Student: A methionine sits among the greasy side chains of a helix in our target, the Nitrosocosmicus TrmB C-terminal domain-containing protein. How does a 65-residue minibinder meet it?

Target: MKIFEELWNMAIPFAIRKKELEYENKKDTKRITGDSENIQREIEVLTLTCKKDLTMLSSNNFLCLLLNKFSFIKSLSSILQRGISIKILAINVDEYLVKQIASINESLQSIRPIQLGFSNKIGDLNEMIMIFNDKNLLRVNYNQDNLLIAVFSNQEHAVLVQQLMFEKYWNEAES

Starting binder: GVSFRITPRRDPDGNVTFALEMKPDDAERYHPVLLRHIPAPDATPESQARAHASLEAVARDELAN

Co-folded model of the target and the binder:
């Protein structure tokens, strides 16, 4: 198991670098459909490409789903060790989420702990909205059949408007 | 500045999605920032009005900053 994990970690930089080049070369909006593993893989790759920031505006159910995945916790651990800023804005106060983030922060001993805030002004949100490096936007929700779908965009104005929404409610948020 | 609008979209199965959209003055088009999904069984005039009103409240709060 340790040898496999070391080989896996060595291979991640090439996959990340390939994705970075693809995203930098094309401004696009695309739908990611299929099974949840494809969406989780895309989240993992986008998270590992973070060099500055990861922000998430999300309903509590999507945050809990994401944070209970082992591979995502490992990805978070990797980028926190690099000093990447992670900000999570949830729409409802949730004691389990507070405890879970606190536990992650304590176990990782990073120089920049994950910041968690709550906003009651966004209302009945049923999606997770992630912004990576102020450049890449991923929106995750359920379709009519309760299957996960995601929409990716790196179009500058699509990212900007979402970033403005996040910053307003983040600055008003209770922690 | 920034302009806001709320756009309903309905699919053939009767599902409704309201999108709060924003357009900065220098942008070519509106971009969605928040969605409200209403599955067909729940898509009544009342639930659609509530979804629209909740997005109006967010838009009003953004303009009041």
């Amino acid at each position: 198991m340790k040898i496999f994990e070391e080989l896996w970690n060595m291979a991640i930089p090439f996959a990340i670098r390939k994705k970075e080049l693809e995203y930098e070369n094309k401004k696009d909006t695309k739908r990611i459909t299929g099974d949840s593993e494809n969406i989780q893989r895309e989240i993992e790759v986008l998270t590992l490409t973070c060099k500055k920031d990861l922000t998430m505006l999300s309903s509590n159910n999507f945050l809990c789903l994401l944070l209970n995945k082992f591979s995502f916790i490992k990805s978070l651990s990797s980028i926190l060790q690099r000093g990447i800023s992670i900000k999570i804005l949830a729409i409802n106060v949730d004691e389990y989420l507070v405890k879970q983030i606190a536990s992650i922060n304590e176990s990782l001993q990073s120089i920049r702990p994950i910041q968690l805030g709550f906003s009651n002004k966004i209302g009945d949100l049923n999606e997770m909205i992630m912004i990576f490096n102020d450049k890449n936007l991923l929106r995750v929700n359920y379709n009519q059949d309760n299957l996960l779908i995601a929409v990716f965009s790196n179009q500058e104005h699509a990212v900007l408007v979402q970033q403005l929404m996040f910053e307003k409610y983040w600055n008003e948020a209770e922690s | 500045g920034v302009s806001f609008r709320i756009t309903p979209r309905r699919d053939p199965d009767g599902n409704v999605t309201f999108a709060l959209e924003m357009k900065p003055d220098d942008a070519e088009r509106y971009h969605p920032v928040l969605l409200r999904h209403i599955p067909a069984p729940d898509a009544t005039p009342e639930s659609q009005a509530r979804a629209h009103a909740s997005l109006e409240a967010v838009a009003r709060d953004e303009l009041a900053n």

Tutor: That is target M165. Binder V33 and L34, on strand 3, lie against it, as do V58 and E62 on the helix. All structures and binding effects here are computed predictions, not experimental findings.

Student: What does the binder substitution R36A do?

Tutor: Predicted affinity falls sharply. On strand 3, R36 hydrogen-bonds to the backbone of target I122 and rests against D124. The variant has no reliable placement, probably because alanine lacks arginine's reach and donor groups.

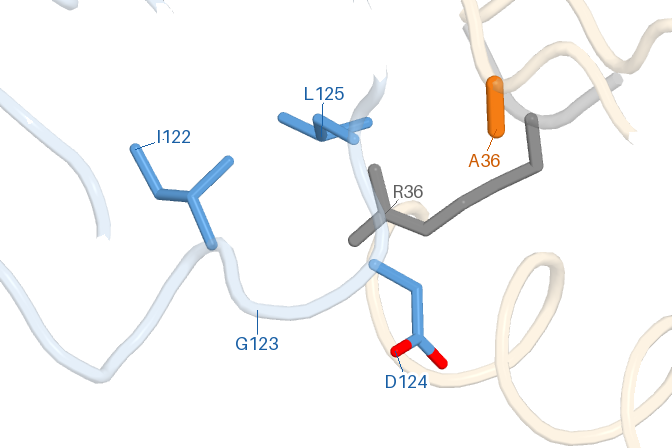
R36A near target I122 and D124, with the old side chain gray, the new one orange and target residues blue. The close-ups each come from a single predicted structure, whose polar contacts are dashed; a bond that most other predictions lack is treated as absent in the text.

Student: And P24L+V33R?

Tutor: It is far inferior by the score. Binder P24, on strand 2, touches target V161, while V33 covers V161 and M165. A charge may suit that oily patch poorly, but the substitutions come together and leave the binding mode uncertain.

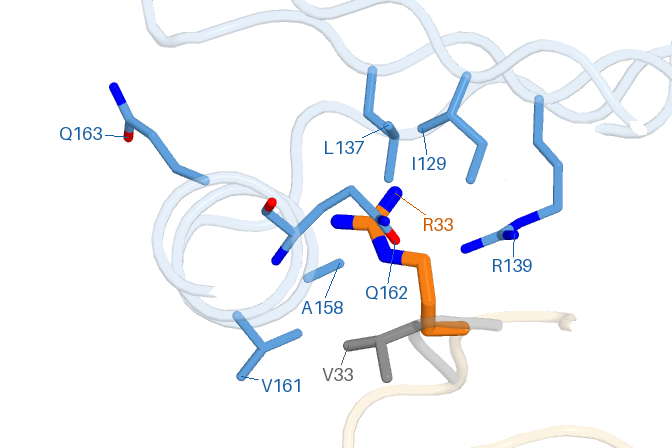
V33R overlaid on the earlier pose, near target V161 and Q162.

Student: What about R36F?

Tutor: It is predicted to diminish binding, and no dependable pose emerges. Like alanine, phenylalanine has no side-chain donor for the target's I122 backbone, so bulk alone seems not to replace arginine.

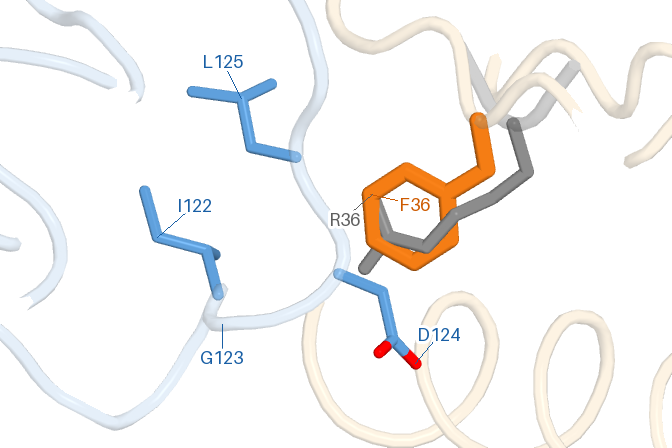
R36F beside target I122 and D124.

Student: Next door on strand 3, H37M?

Tutor: Predicted affinity decreases steeply. Binder H37 leans on target N141 and hydrogen-bonds to it. The variant cannot be placed with confidence, perhaps because methionine offers neither a ring nor a good polar partner.

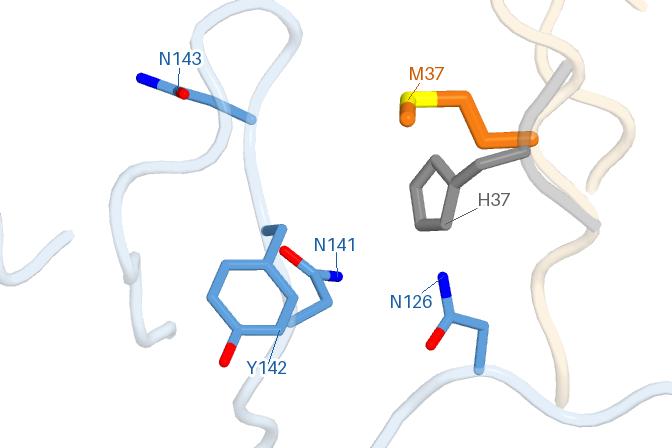
H37M overlaid on the earlier pose, near target N141.

Student: How does H31F+L34Q+E62Q fare?

Tutor: The trio is predicted to be very damaging. Binder H31, on strand 3, covers target H157, A158 and V161; L34 meets I122 and M165; E62 meets M165 and K168. A polar glutamine at 34 is one suspect, but with no trustworthy pose the blame stays shared.

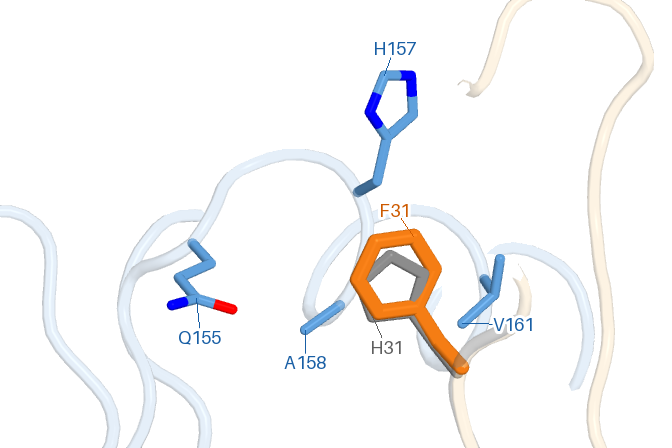
H31F overlaid on the earlier pose, near target H157, A158 and V161.

Student: And L20V+L34V?

Tutor: Predicted affinity falls a long way. Binder L20, on strand 2, only grazes target M165, whereas L34 bridges I122 and M165. Shorter side chains may leave a gap, though the complex is too uncertain to show one.

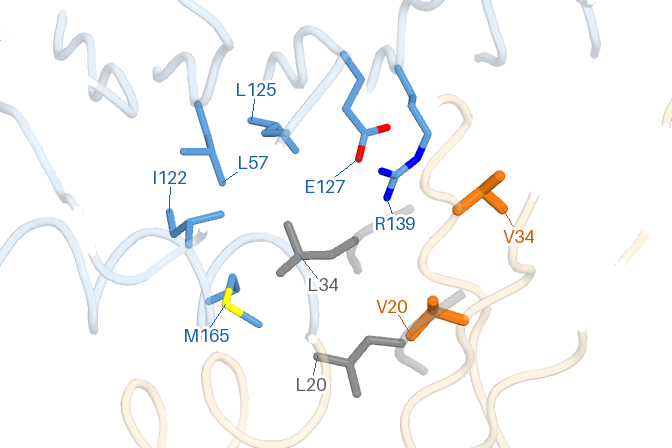
L34V and L20V overlaid on the earlier pose, near target I122 and M165.

Student: What happens with H31V?

Tutor: It is predicted to diminish binding greatly, and the binder finds no settled position. Valine probably cannot spread across target H157 and A158 as a flat ring does.

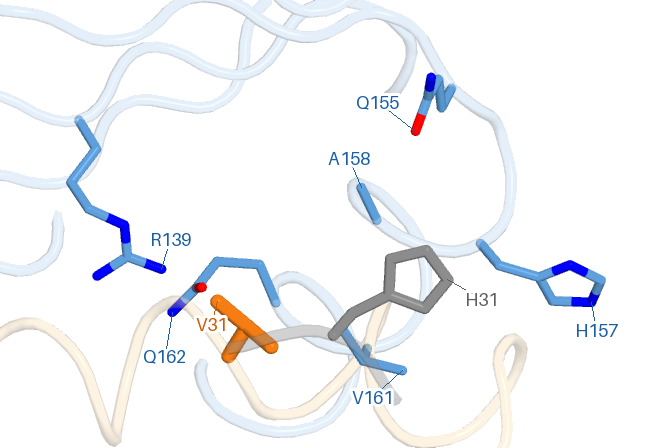
H31V overlaid on the earlier pose, near target H157 and A158.

Student: And H37Y?

Tutor: Predicted affinity rises, making this the incumbent. The contacts with target N141 give way to a hydrogen bond to the Q144 backbone, while binder V58 loses touch with M165. Tyrosine plausibly supplies a polar ring, which methionine lacks, with more reach than histidine.

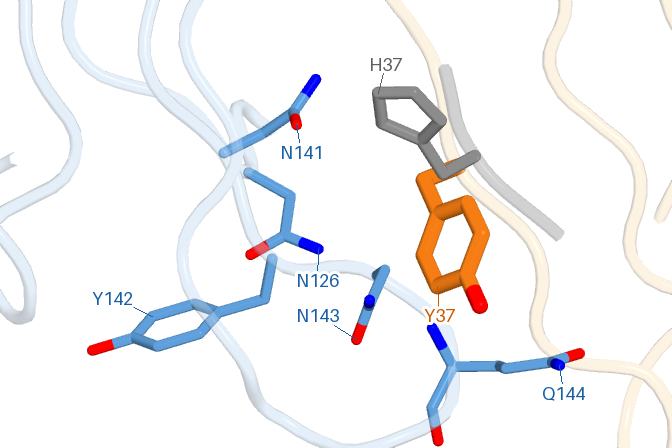
H37Y near target N141 and Q144.

Student: On that background, H31Y+D61N?

Tutor: The pair is predicted to be tolerated, without displacing the incumbent. Tyrosine keeps histidine's contacts with target H157 and A158. On the binder helix, N61 gives up a salt bridge to target K168 but replaces a like-charge encounter with E172 by a hydrogen bond. Those effects may cancel.

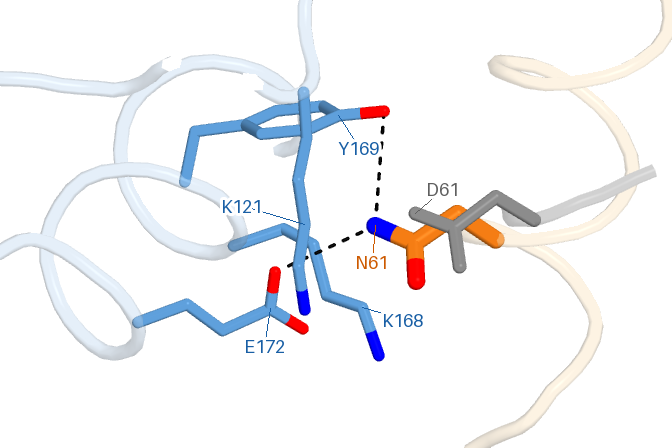
D61N near target K168, Y169 and E172.

Student: What of L20F+P24L+L35A?

Tutor: Predicted affinity decreases heavily, leaving no credible pose. Binder L35, on strand 3, lies against target E127 and R139. Alanine may uncover them, or phenylalanine at 20 may crowd M165; this step cannot say which.

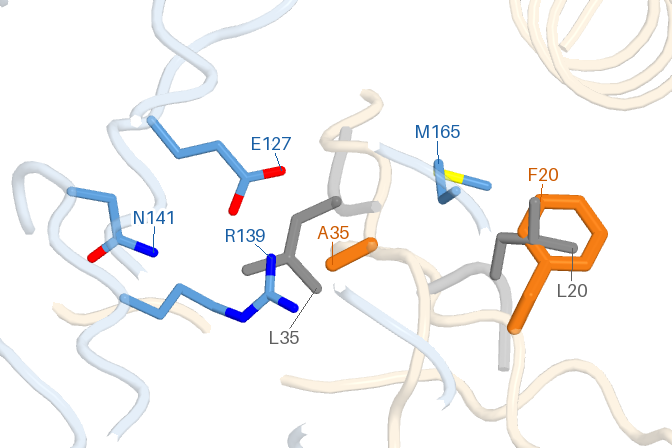
L35A and L20F overlaid on the earlier pose, near target E127, R139 and M165.

Student: And P24L alone?

Tutor: Predicted affinity is about unchanged, so the incumbent stays. Leucine adds target L160 to the V161 contact and binder M22 reaches L164, but binder D26 loses its hydrogen bond to H157. This suggests that the accompanying substitutions drive both earlier losses involving P24L.

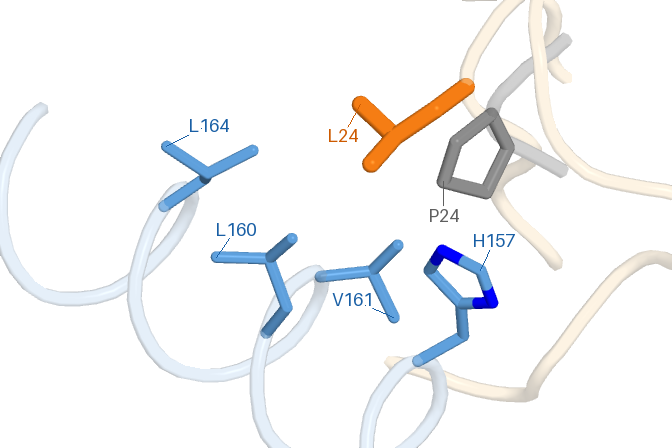
P24L near target L160 and V161.

Student: How about D13A+R29H+E62L?

Tutor: It is superior by the score and becomes the incumbent. In the binder's loops, position 13 loses a faint contact with target Q144, and 29 loses a hydrogen bond to Q155. L62 keeps M165 and K168 and adds Y169, which binder D61 now also leans on. Leucine seems suited to this largely nonpolar surface, though the credit belongs to the set.

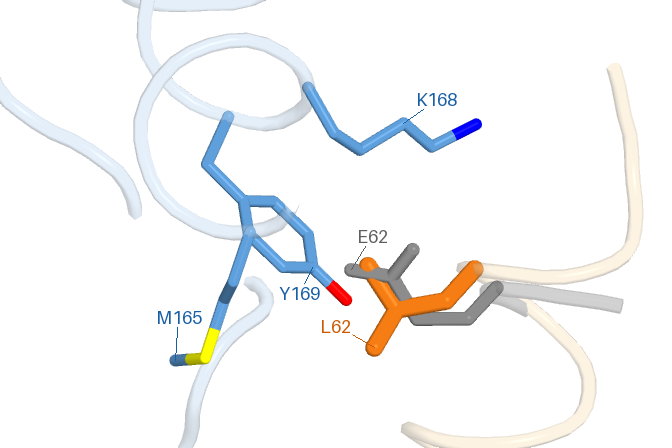
E62L near target M165, K168 and Y169.

Student: And N15L+L34M+D61Y?

Tutor: That is predicted to be severely damaging. Leucine cannot keep the side-chain hydrogen bonding that N15, on strand 2, offers target Q144. Tyrosine removes D61's salt bridge to K168, and methionine reshapes the contact with I122 and M165. Without a reliable structure, the cause is unresolved.

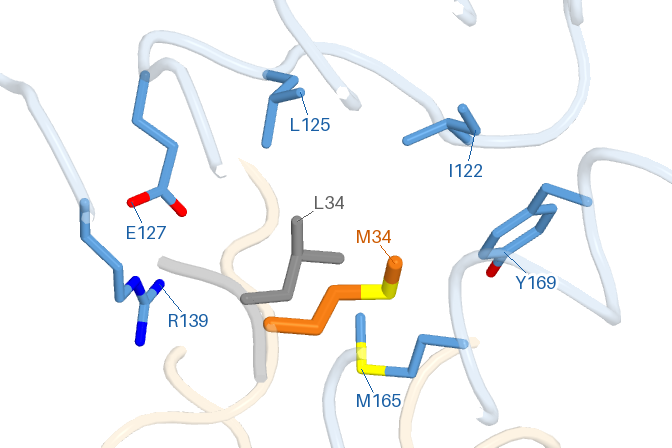
L34M near target I122 and M165.

Student: What does M22R+D26P+V33H do?

Tutor: Predicted affinity falls drastically, and the placement becomes doubtful. Binder M22, on strand 2, and V33 both cover target V161, where polar replacements are probably unwelcome. Proline also removes loop residue D26's side-chain bond to H157.

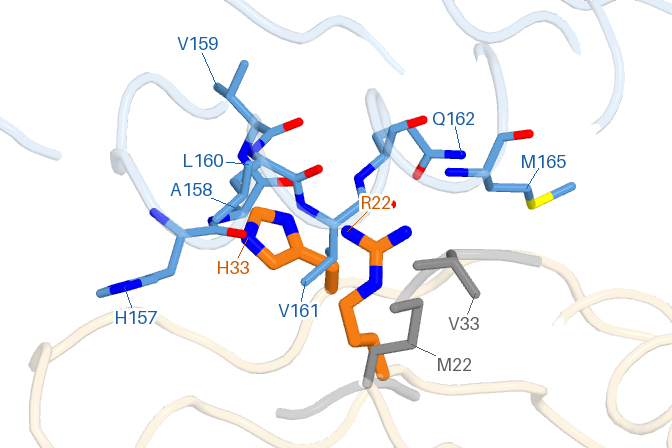
V33H and M22R overlaid on the earlier pose, near target V161 and M165.

Student: And L35Y+L62F?

Tutor: The pair is predicted to boost binding and takes over as incumbent. Y35 stays on target R139 but loses E127, and F62 trades Y169 for L164 while keeping M165 and K168. Binder M22, H31 and R36 gain contact with M165, V161 and D124 respectively, while P32 loses its backbone bond to R139 and D61 its packing against Y169. The rings may seat the binder more snugly, but neither is tested alone.

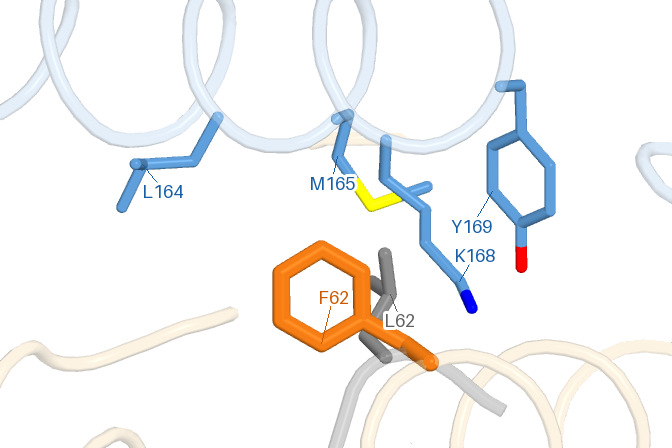
L62F near target L164, M165 and K168.

Student: What about M22K?

Tutor: It is far inferior by the score. Binder M22 now lies against target V161, L164 and M165. Lysine yields no convincing pose, likely because burying a charge there is costly, which also fits the arginine variant.

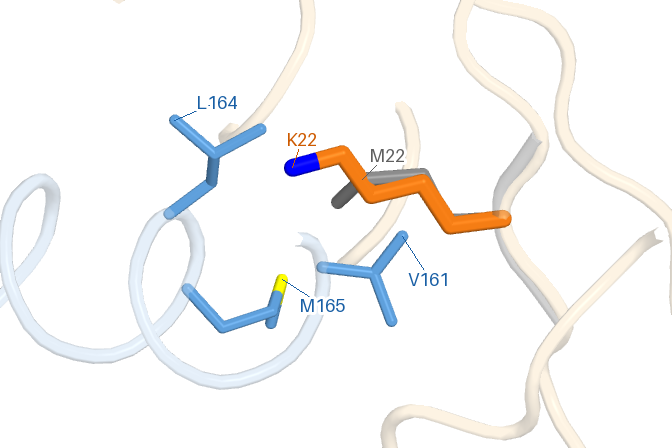
M22K overlaid on the earlier pose, near target V161, L164 and M165.

Student: Which design is best overall?

Tutor: The one carrying D13A+R29H+L35Y+H37Y+E62F. It is far superior to the start by the score, and its modelled interface is confident.

Final binder: GVSFRITPRRDPAGNVTFALEMKPDDAEHYHPVLYRYIPAPDATPESQARAHASLEAVARDFLAN

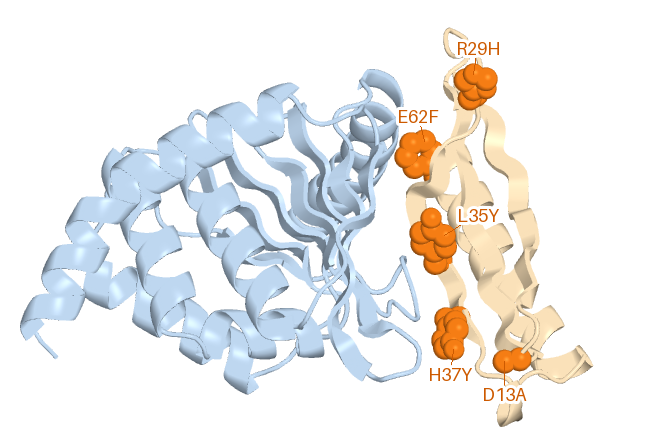
The final complex, with the target pale blue, the binder pale orange and side chains differing from the start as orange spheres.

Student: So what does this target want?

Tutor: The predictions favor nonpolar cover for target V161, L164, M165 and I122, supplied by binder M22, V33, L34, V58 and F62. They favor arginine at 36 for the backbone of the target's I122 loop, and a ring such as histidine or tyrosine at 31 against H157 and A158. Tyrosine at 37 helps when introduced, although it holds no steady contact in the final model. Y35 against target R139 and F62 are supported as a pair, while 24 accepts proline or leucine.

The predictions argue against charge at 22, valine at 31, methionine at 37, and alanine or phenylalanine at 36. Polar residues at 33 and replacements for L34 also look risky, though that evidence comes only from combined substitutions.